# Antibody replacements at the surface of a SPOR domain-containing protein

The binder, an antibody Fv, covers a surface formed by strand residues, one face of a helix and a proline-rich loop on a SPOR domain-containing protein from Alphaproteobacteria. All structures and binding outcomes described here are predicted by computation, and none is measured.

Target sequence: MAAPAPARVTRAPIEPPASGYALVVDGQIKTEFKTKDRALKAARDLKTSFPMLQVKIFNAEEKRNEKIELAEA

Starting antibody: VH: EVQLVESGGGLVQPGGSLRLSCAASGFTVSSYGMHWVRQAPGKGLEWVGALDSDGDEYYNSNLKSRFTISRDTSKNTVYLQMNSLRAEDTAVYYCARSRTPYVPGLIAYWGQGTLVTVSS VL: DIQMTQSPSSLSASVGDRVTITCRASESISMLLSWYQQKPGKAPKLLIYNADYLESGVPSRFSGSGSGTDFTLTISSLQPEDFATYYCKQTLSNSLTFGQGTKVEIK

Antibody residues are marked HC (heavy chain) or LC (light chain) and numbered sequentially along each chain; unmarked residues belong to the target. At the start, the light chain meets the helix from R38 to L46 and the strand around K30 and T31. The heavy chain reaches the same strand and the loop at I14 and P17. The starting antibody is the current lead until a variant scores above it, and only then are replacements carried forward.

Round 1. HC S30K is paired with LC L92E. The serine grazes R11, while the leucine rests against L46 and F50 and hydrogen-bonds to K30 through its backbone. The variant scores below the current lead and cannot be placed reliably on the target. A charge beside two hydrophobic residues is a plausible cause, although either replacement could be responsible.

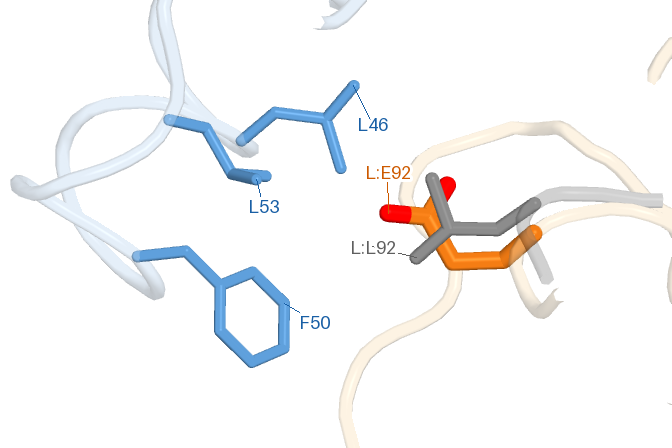
LC L92E is overlaid on the earlier pose near L46, F50 and L53, with the old side chain gray, the new one orange and target residues blue. Dashes in these pictures mark polar contacts in a single prediction; only those that persist from model to model count as bonds in the text.

Round 2. HC Y102L and LC I29F replace a CDR-H3 tyrosine lying against P17 and E32 and a CDR-L1 isoleucine at the edge of L46. The pair is predicted to bind worse. Its binding geometry is uncertain; leucine may fit the loop less well, or phenylalanine may crowd CDR-L1.

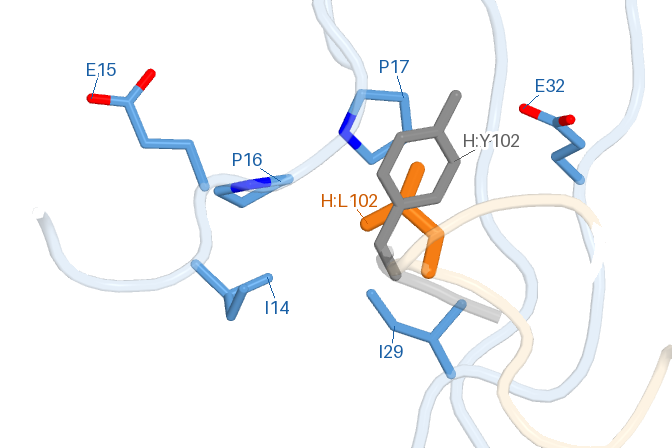
HC Y102L is overlaid on the earlier pose near P16, P17 and E32.

Round 3. HC Y102H changes the same tyrosine, now alongside LC N50L. The asparagine, in CDR-L2, hydrogen-bonds to T31 and the backbone of E32. The calculation disfavors the combination and finds no dependable arrangement. Leucine cannot form side-chain hydrogen bonds, which may explain the result, though the histidine could also contribute.

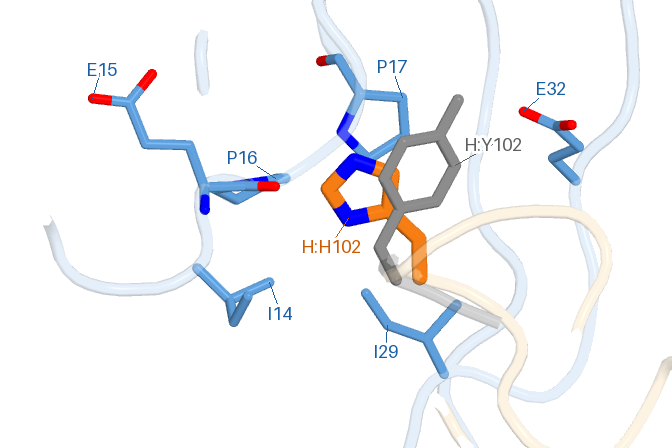
HC Y102H is superimposed on the earlier pose beside P17, I29 and E32.

Round 4. LC M31W/D52Q alters two partners of the helix residue R38: the methionine lies against it, and the aspartate forms a salt bridge with it. These replacements are expected to hurt. The new contacts are unresolved, but glutamine lacks the charge for a salt bridge, and tryptophan may be too bulky here.

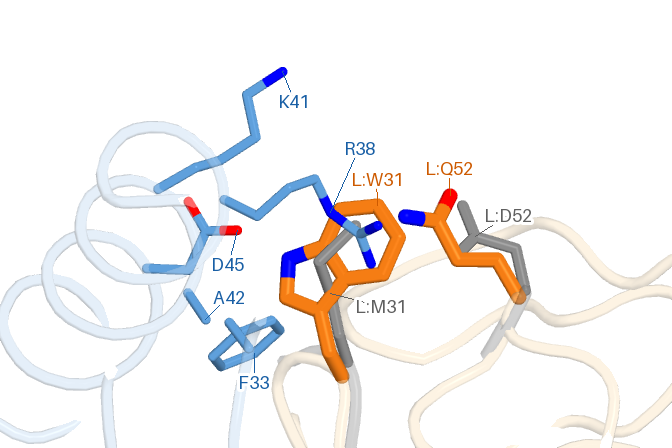
LC M31W/D52Q is overlaid on the earlier pose near F33, R38, K41 and A42.

Round 5. LC S30Y replaces a CDR-L1 serine that hydrogen-bonds to the backbone of A42 and contacts L46. The variant is predicted to bind worse, and its position on the target is unclear. A serine reaching the helix backbone sits very close to it, probably leaving too little room for an aromatic ring.

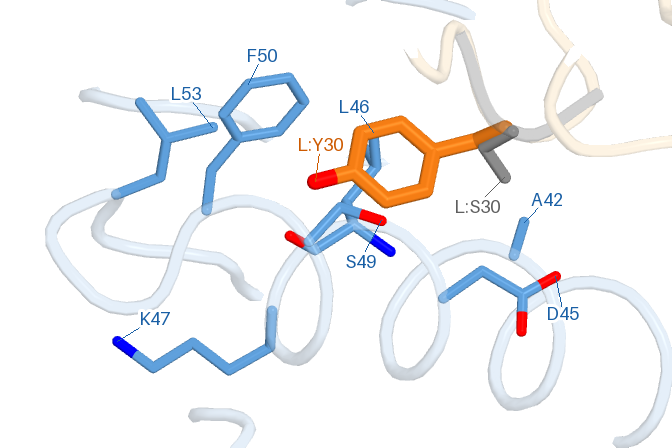
LC S30Y is superimposed on the earlier pose beside A42, D45 and L46.

Round 6. HC S31I and LC I29V change residues that only brush I14 and L46, respectively. The variant scores about level with the current lead and is not retained. Neither new side chain holds a steady target contact. Elsewhere, LC M31 gains K41 and HC P101 loses I14. Both replaced positions seem peripheral enough to tolerate these changes.

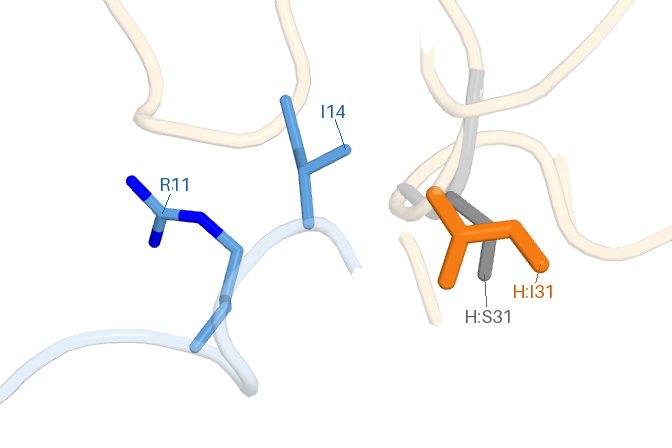
HC S31I is shown with target residues R11 and I14.

Round 7. HC T28E, at a position without steady target contact, accompanies LC L92Q, at the leucine beside L46 and F50. The pair is disfavored by the calculation, and no reliable complex emerges. As in round 1, loss of the leucine's hydrophobic contacts is a likely cause, though it is not tested alone.

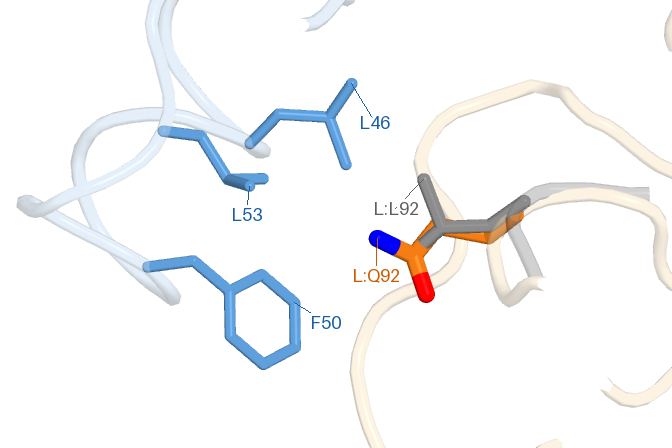
LC L92Q appears with L46, F50 and L53.

Round 8. HC S53D replaces a CDR-H2 serine that lies against I14. Predicted binding is essentially unchanged, so the current lead stays. The aspartate only skims R11; LC M31 gains K41, while HC P101 loses I14 and LC Y53 loses its packing with R38. These small shifts may offset one another.

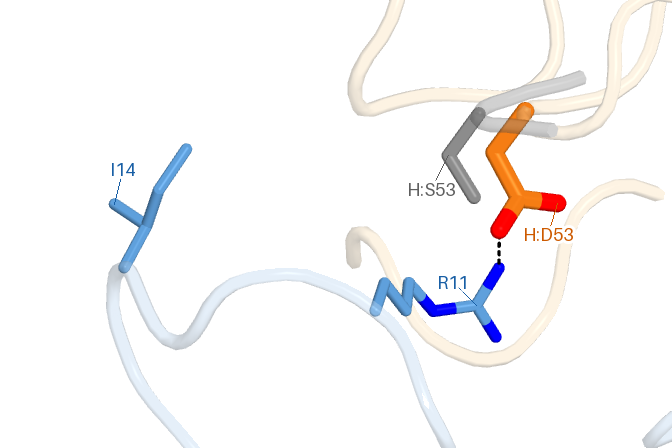
HC S53D is shown near R11 and I14.

Round 9. HC D54N/Y102T changes a CDR-H2 aspartate with no steady target contact and the tyrosine against P17 and E32. The variant scores above the current lead and takes its place. The threonine contacts P16 and P17 and hydrogen-bonds to E32, while the asparagine brushes R11 and A12. LC M31 gains K41, and HC S53 and HC P101 lose I14. A compact side chain offering both packing and a hydroxyl may suit this site, although the two replacements share the credit.

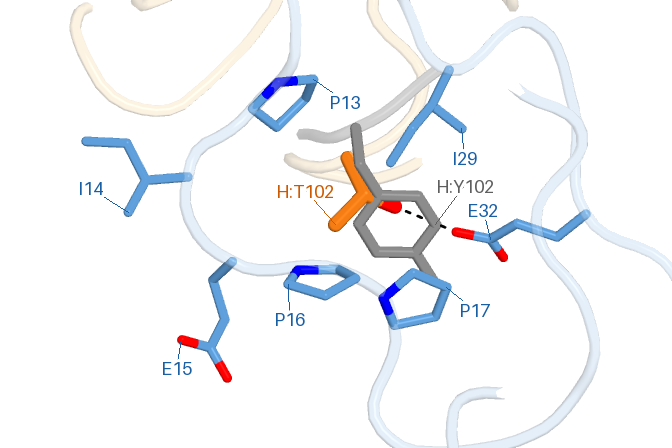
HC Y102T appears among I14, P16, P17, I29 and E32.

Round 10. LC D52G/T91V replaces the aspartate bridging to R38 and a CDR-L3 threonine that lightly touches K30. The variant scores far below the current lead, with no trustworthy placement. Loss of the salt bridge, shared with round 4, is a reasonable explanation, but glycine's flexibility or the valine may also matter.

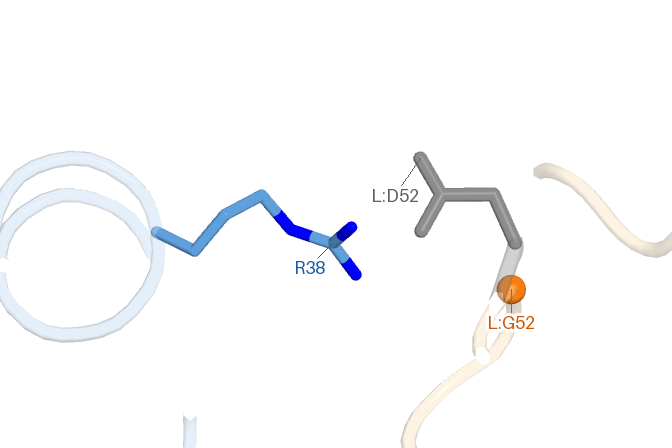
LC D52G is shown with target R38.

Round 11. LC L32P/Y53P changes a leucine seated against L23, K30 and T31 and a tyrosine loosely touching E32, F33, K34 and R38. The pair is predicted to bind much worse, and its contacts cannot be assigned. Proline restricts the backbone and removes its amide hydrogen, so either replacement could distort its loop.

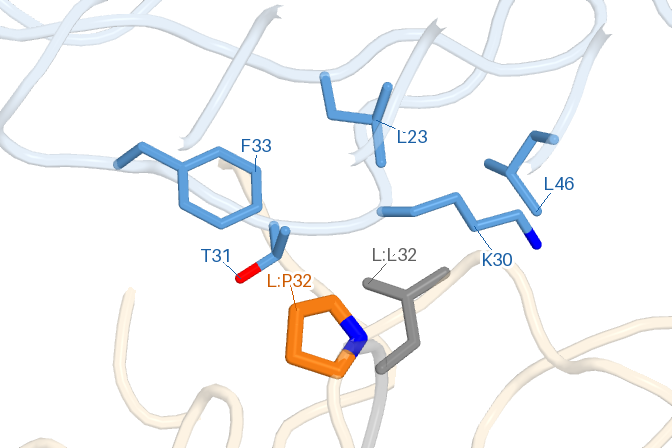
LC L32P is overlaid on the earlier pose near L23, K30 and T31.

Round 12. LC M31L replaces the methionine that now contacts F33, K41 and A42. The calculation favors it, and the variant becomes the current lead. Leucine lies against F33, R38 and A42, and LC Y53 gains a hydrogen bond to K34. The gain belongs to this single replacement, perhaps because a branched, less flexible hydrophobic side chain fits better between strand and helix.

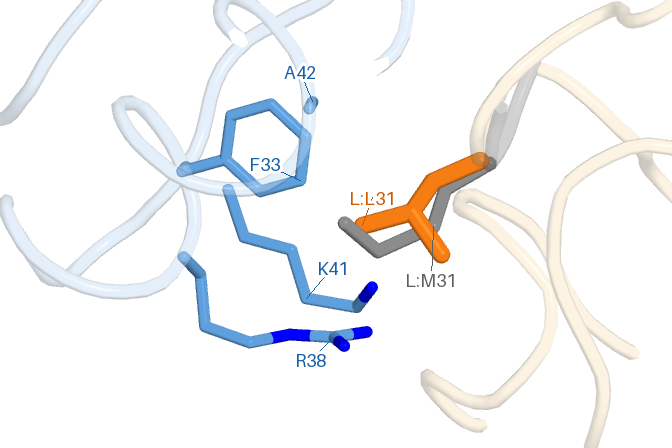
LC M31L appears with F33, R38, K41 and A42.

Round 13. LC N94T changes a CDR-L3 asparagine that hydrogen-bonds to K30. This replacement is expected to hurt. Threonine makes only glancing contact with K30, probably because its shorter polar reach cannot sustain the bond.

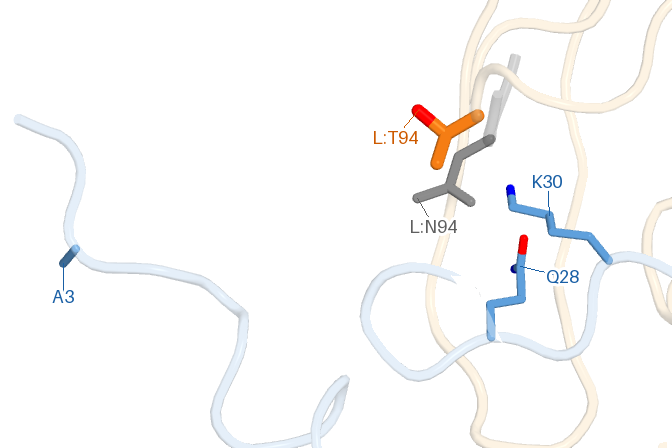
LC N94T is shown near Q28 and K30.

Round 14. HC T102E is combined with LC L92R. The threonine contacts P16 and P17 and bonds to E32; the leucine contacts L46 and bonds through its backbone to K30. The calculation strongly disfavors the pair and leaves its orientation unsettled. Glutamate may repel E32, and arginine may be poorly accommodated near hydrophobic L46 and positive K30.

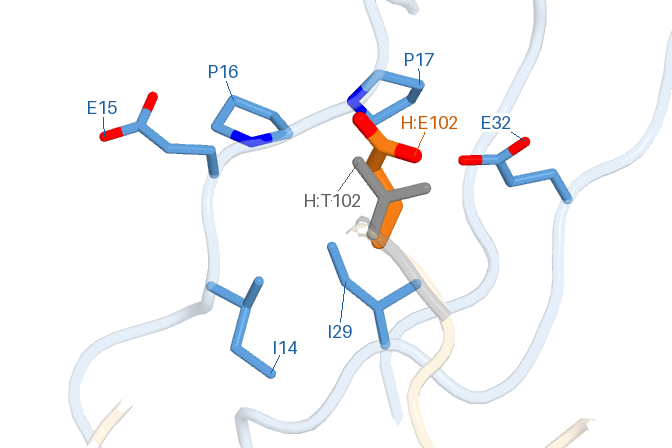
HC T102E is superimposed on the earlier pose beside P16, P17 and E32.

Round 15. HC D56R and LC T91D replace a CDR-H2 aspartate salt-bridged to R11 and the threonine at the edge of K30. The variant is predicted to bind better and becomes the current lead. The arginine has no steady target contact, the new aspartate only grazes K30, and LC L31 loses A42. These contacts do not explain the gain, although longer-range attraction between LC D91 and K30 is possible.

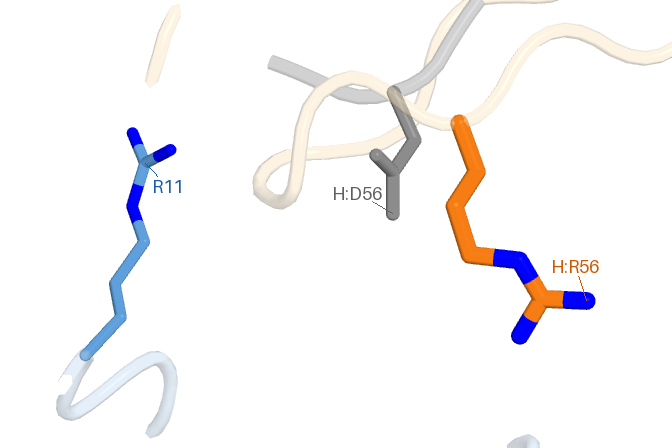
HC D56R is shown with target R11.

Round 16. HC D52W and LC I29V change residues in marginal contact with Q28 and L46, respectively. Together they are expected to help, and both enter the current lead. The tryptophan brushes I14, and the valine has no steady target contact. HC T102 gains packing with I29 and E32, and HC P104 with I14, suggesting an indirect effect on how CDR-H3 sits. The valine also appears in the neutral round 6, but the different background prevents assigning the gain to tryptophan.

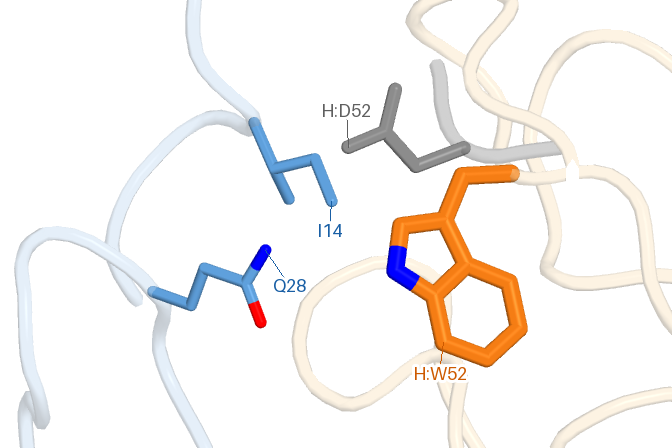
HC D52W appears with I14 and Q28.

Round 17. HC N54V and LC S28F replace an asparagine skimming R11, A12 and I14 and a serine resting against F50. The variant scores far below the current lead. The phenylalanine spreads over D45, L46, S49 and F50, and the valine grazes V9 and A12, but the CDR-H3 contacts gained in round 16 disappear. Added bulk at the helix may tilt the antibody, or the valine may disturb the heavy-chain loops.

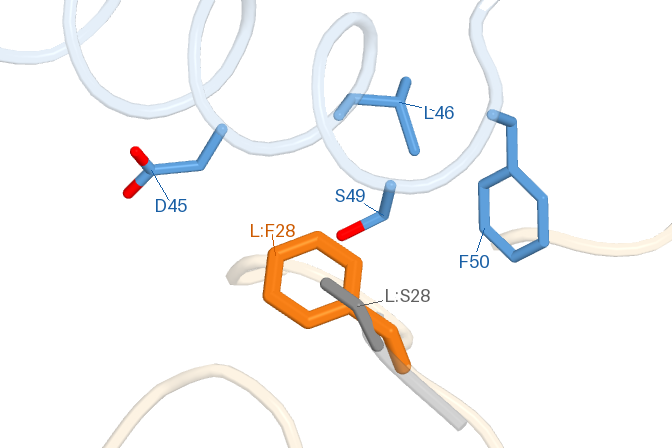
LC S28F is shown with D45, L46, S49 and F50.

Round 18. LC S30L replaces the serine that bonds to the A42 backbone and now contacts D45 and L46. The variant is predicted to bind much worse, and no convincing complex is obtained. Like tyrosine in round 5, leucine probably crowds the helix while giving up the close hydrogen bond.

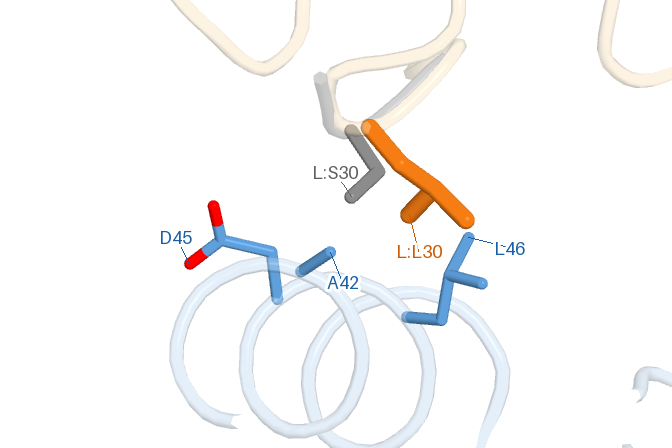
LC S30L is overlaid on the earlier pose near A42, D45 and L46.

The best design overall is the lead from round 16, carrying HC D52W/D54N/D56R/Y102T and LC I29V/M31L/T91D. It scores far above the starting antibody, and its interface is predicted with confidence.

Final antibody: VH: EVQLVESGGGLVQPGGSLRLSCAASGFTVSSYGMHWVRQAPGKGLEWVGALWSNGREYYNSNLKSRFTISRDTSKNTVYLQMNSLRAEDTAVYYCARSRTPTVPGLIAYWGQGTLVTVSS VL: DIQMTQSPSSLSASVGDRVTITCRASESVSLLLSWYQQKPGKAPKLLIYNADYLESGVPSRFSGSGSGTDFTLTISSLQPEDFATYYCKQDLSNSLTFGQGTKVEIK

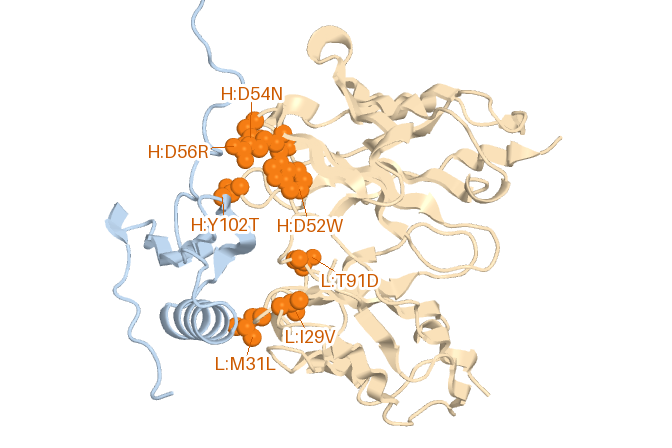
The whole final complex shows the target in pale blue and the antibody in pale orange, with side chains that differ from the start as orange spheres.

For this target, the predictions favor a light chain fitted closely to the helix and strand. Single replacements give the clearest preferences: a small, hydrogen-bonding serine at LC 30 against the A42 backbone, leucine at LC 31 between F33 and the helix, and asparagine at LC 94 to reach K30. Paired replacements suggest, less firmly, keeping aspartate at LC 52 for R38, asparagine at LC 50 for T31 and E32, and leucines at LC 32 and LC 92 for the hydrophobic surface around L23 and L46.

On the heavy chain, the favored designs place a compact threonine at HC 102 among P16, P17, I29 and E32. HC Y58, HC V103 and HC P104 also contact the target, but their preferences are untested. The calculations disfavor large side chains at LC 30, along with combinations that put polar or charged residues at LC 92, neutralize LC 52, introduce prolines at LC 32 and LC 53, or set glutamate beside E32. They appear to reward the fit of the whole interface: a variant can give up the R11 salt bridge and score higher, or cover more of the helix and score far lower.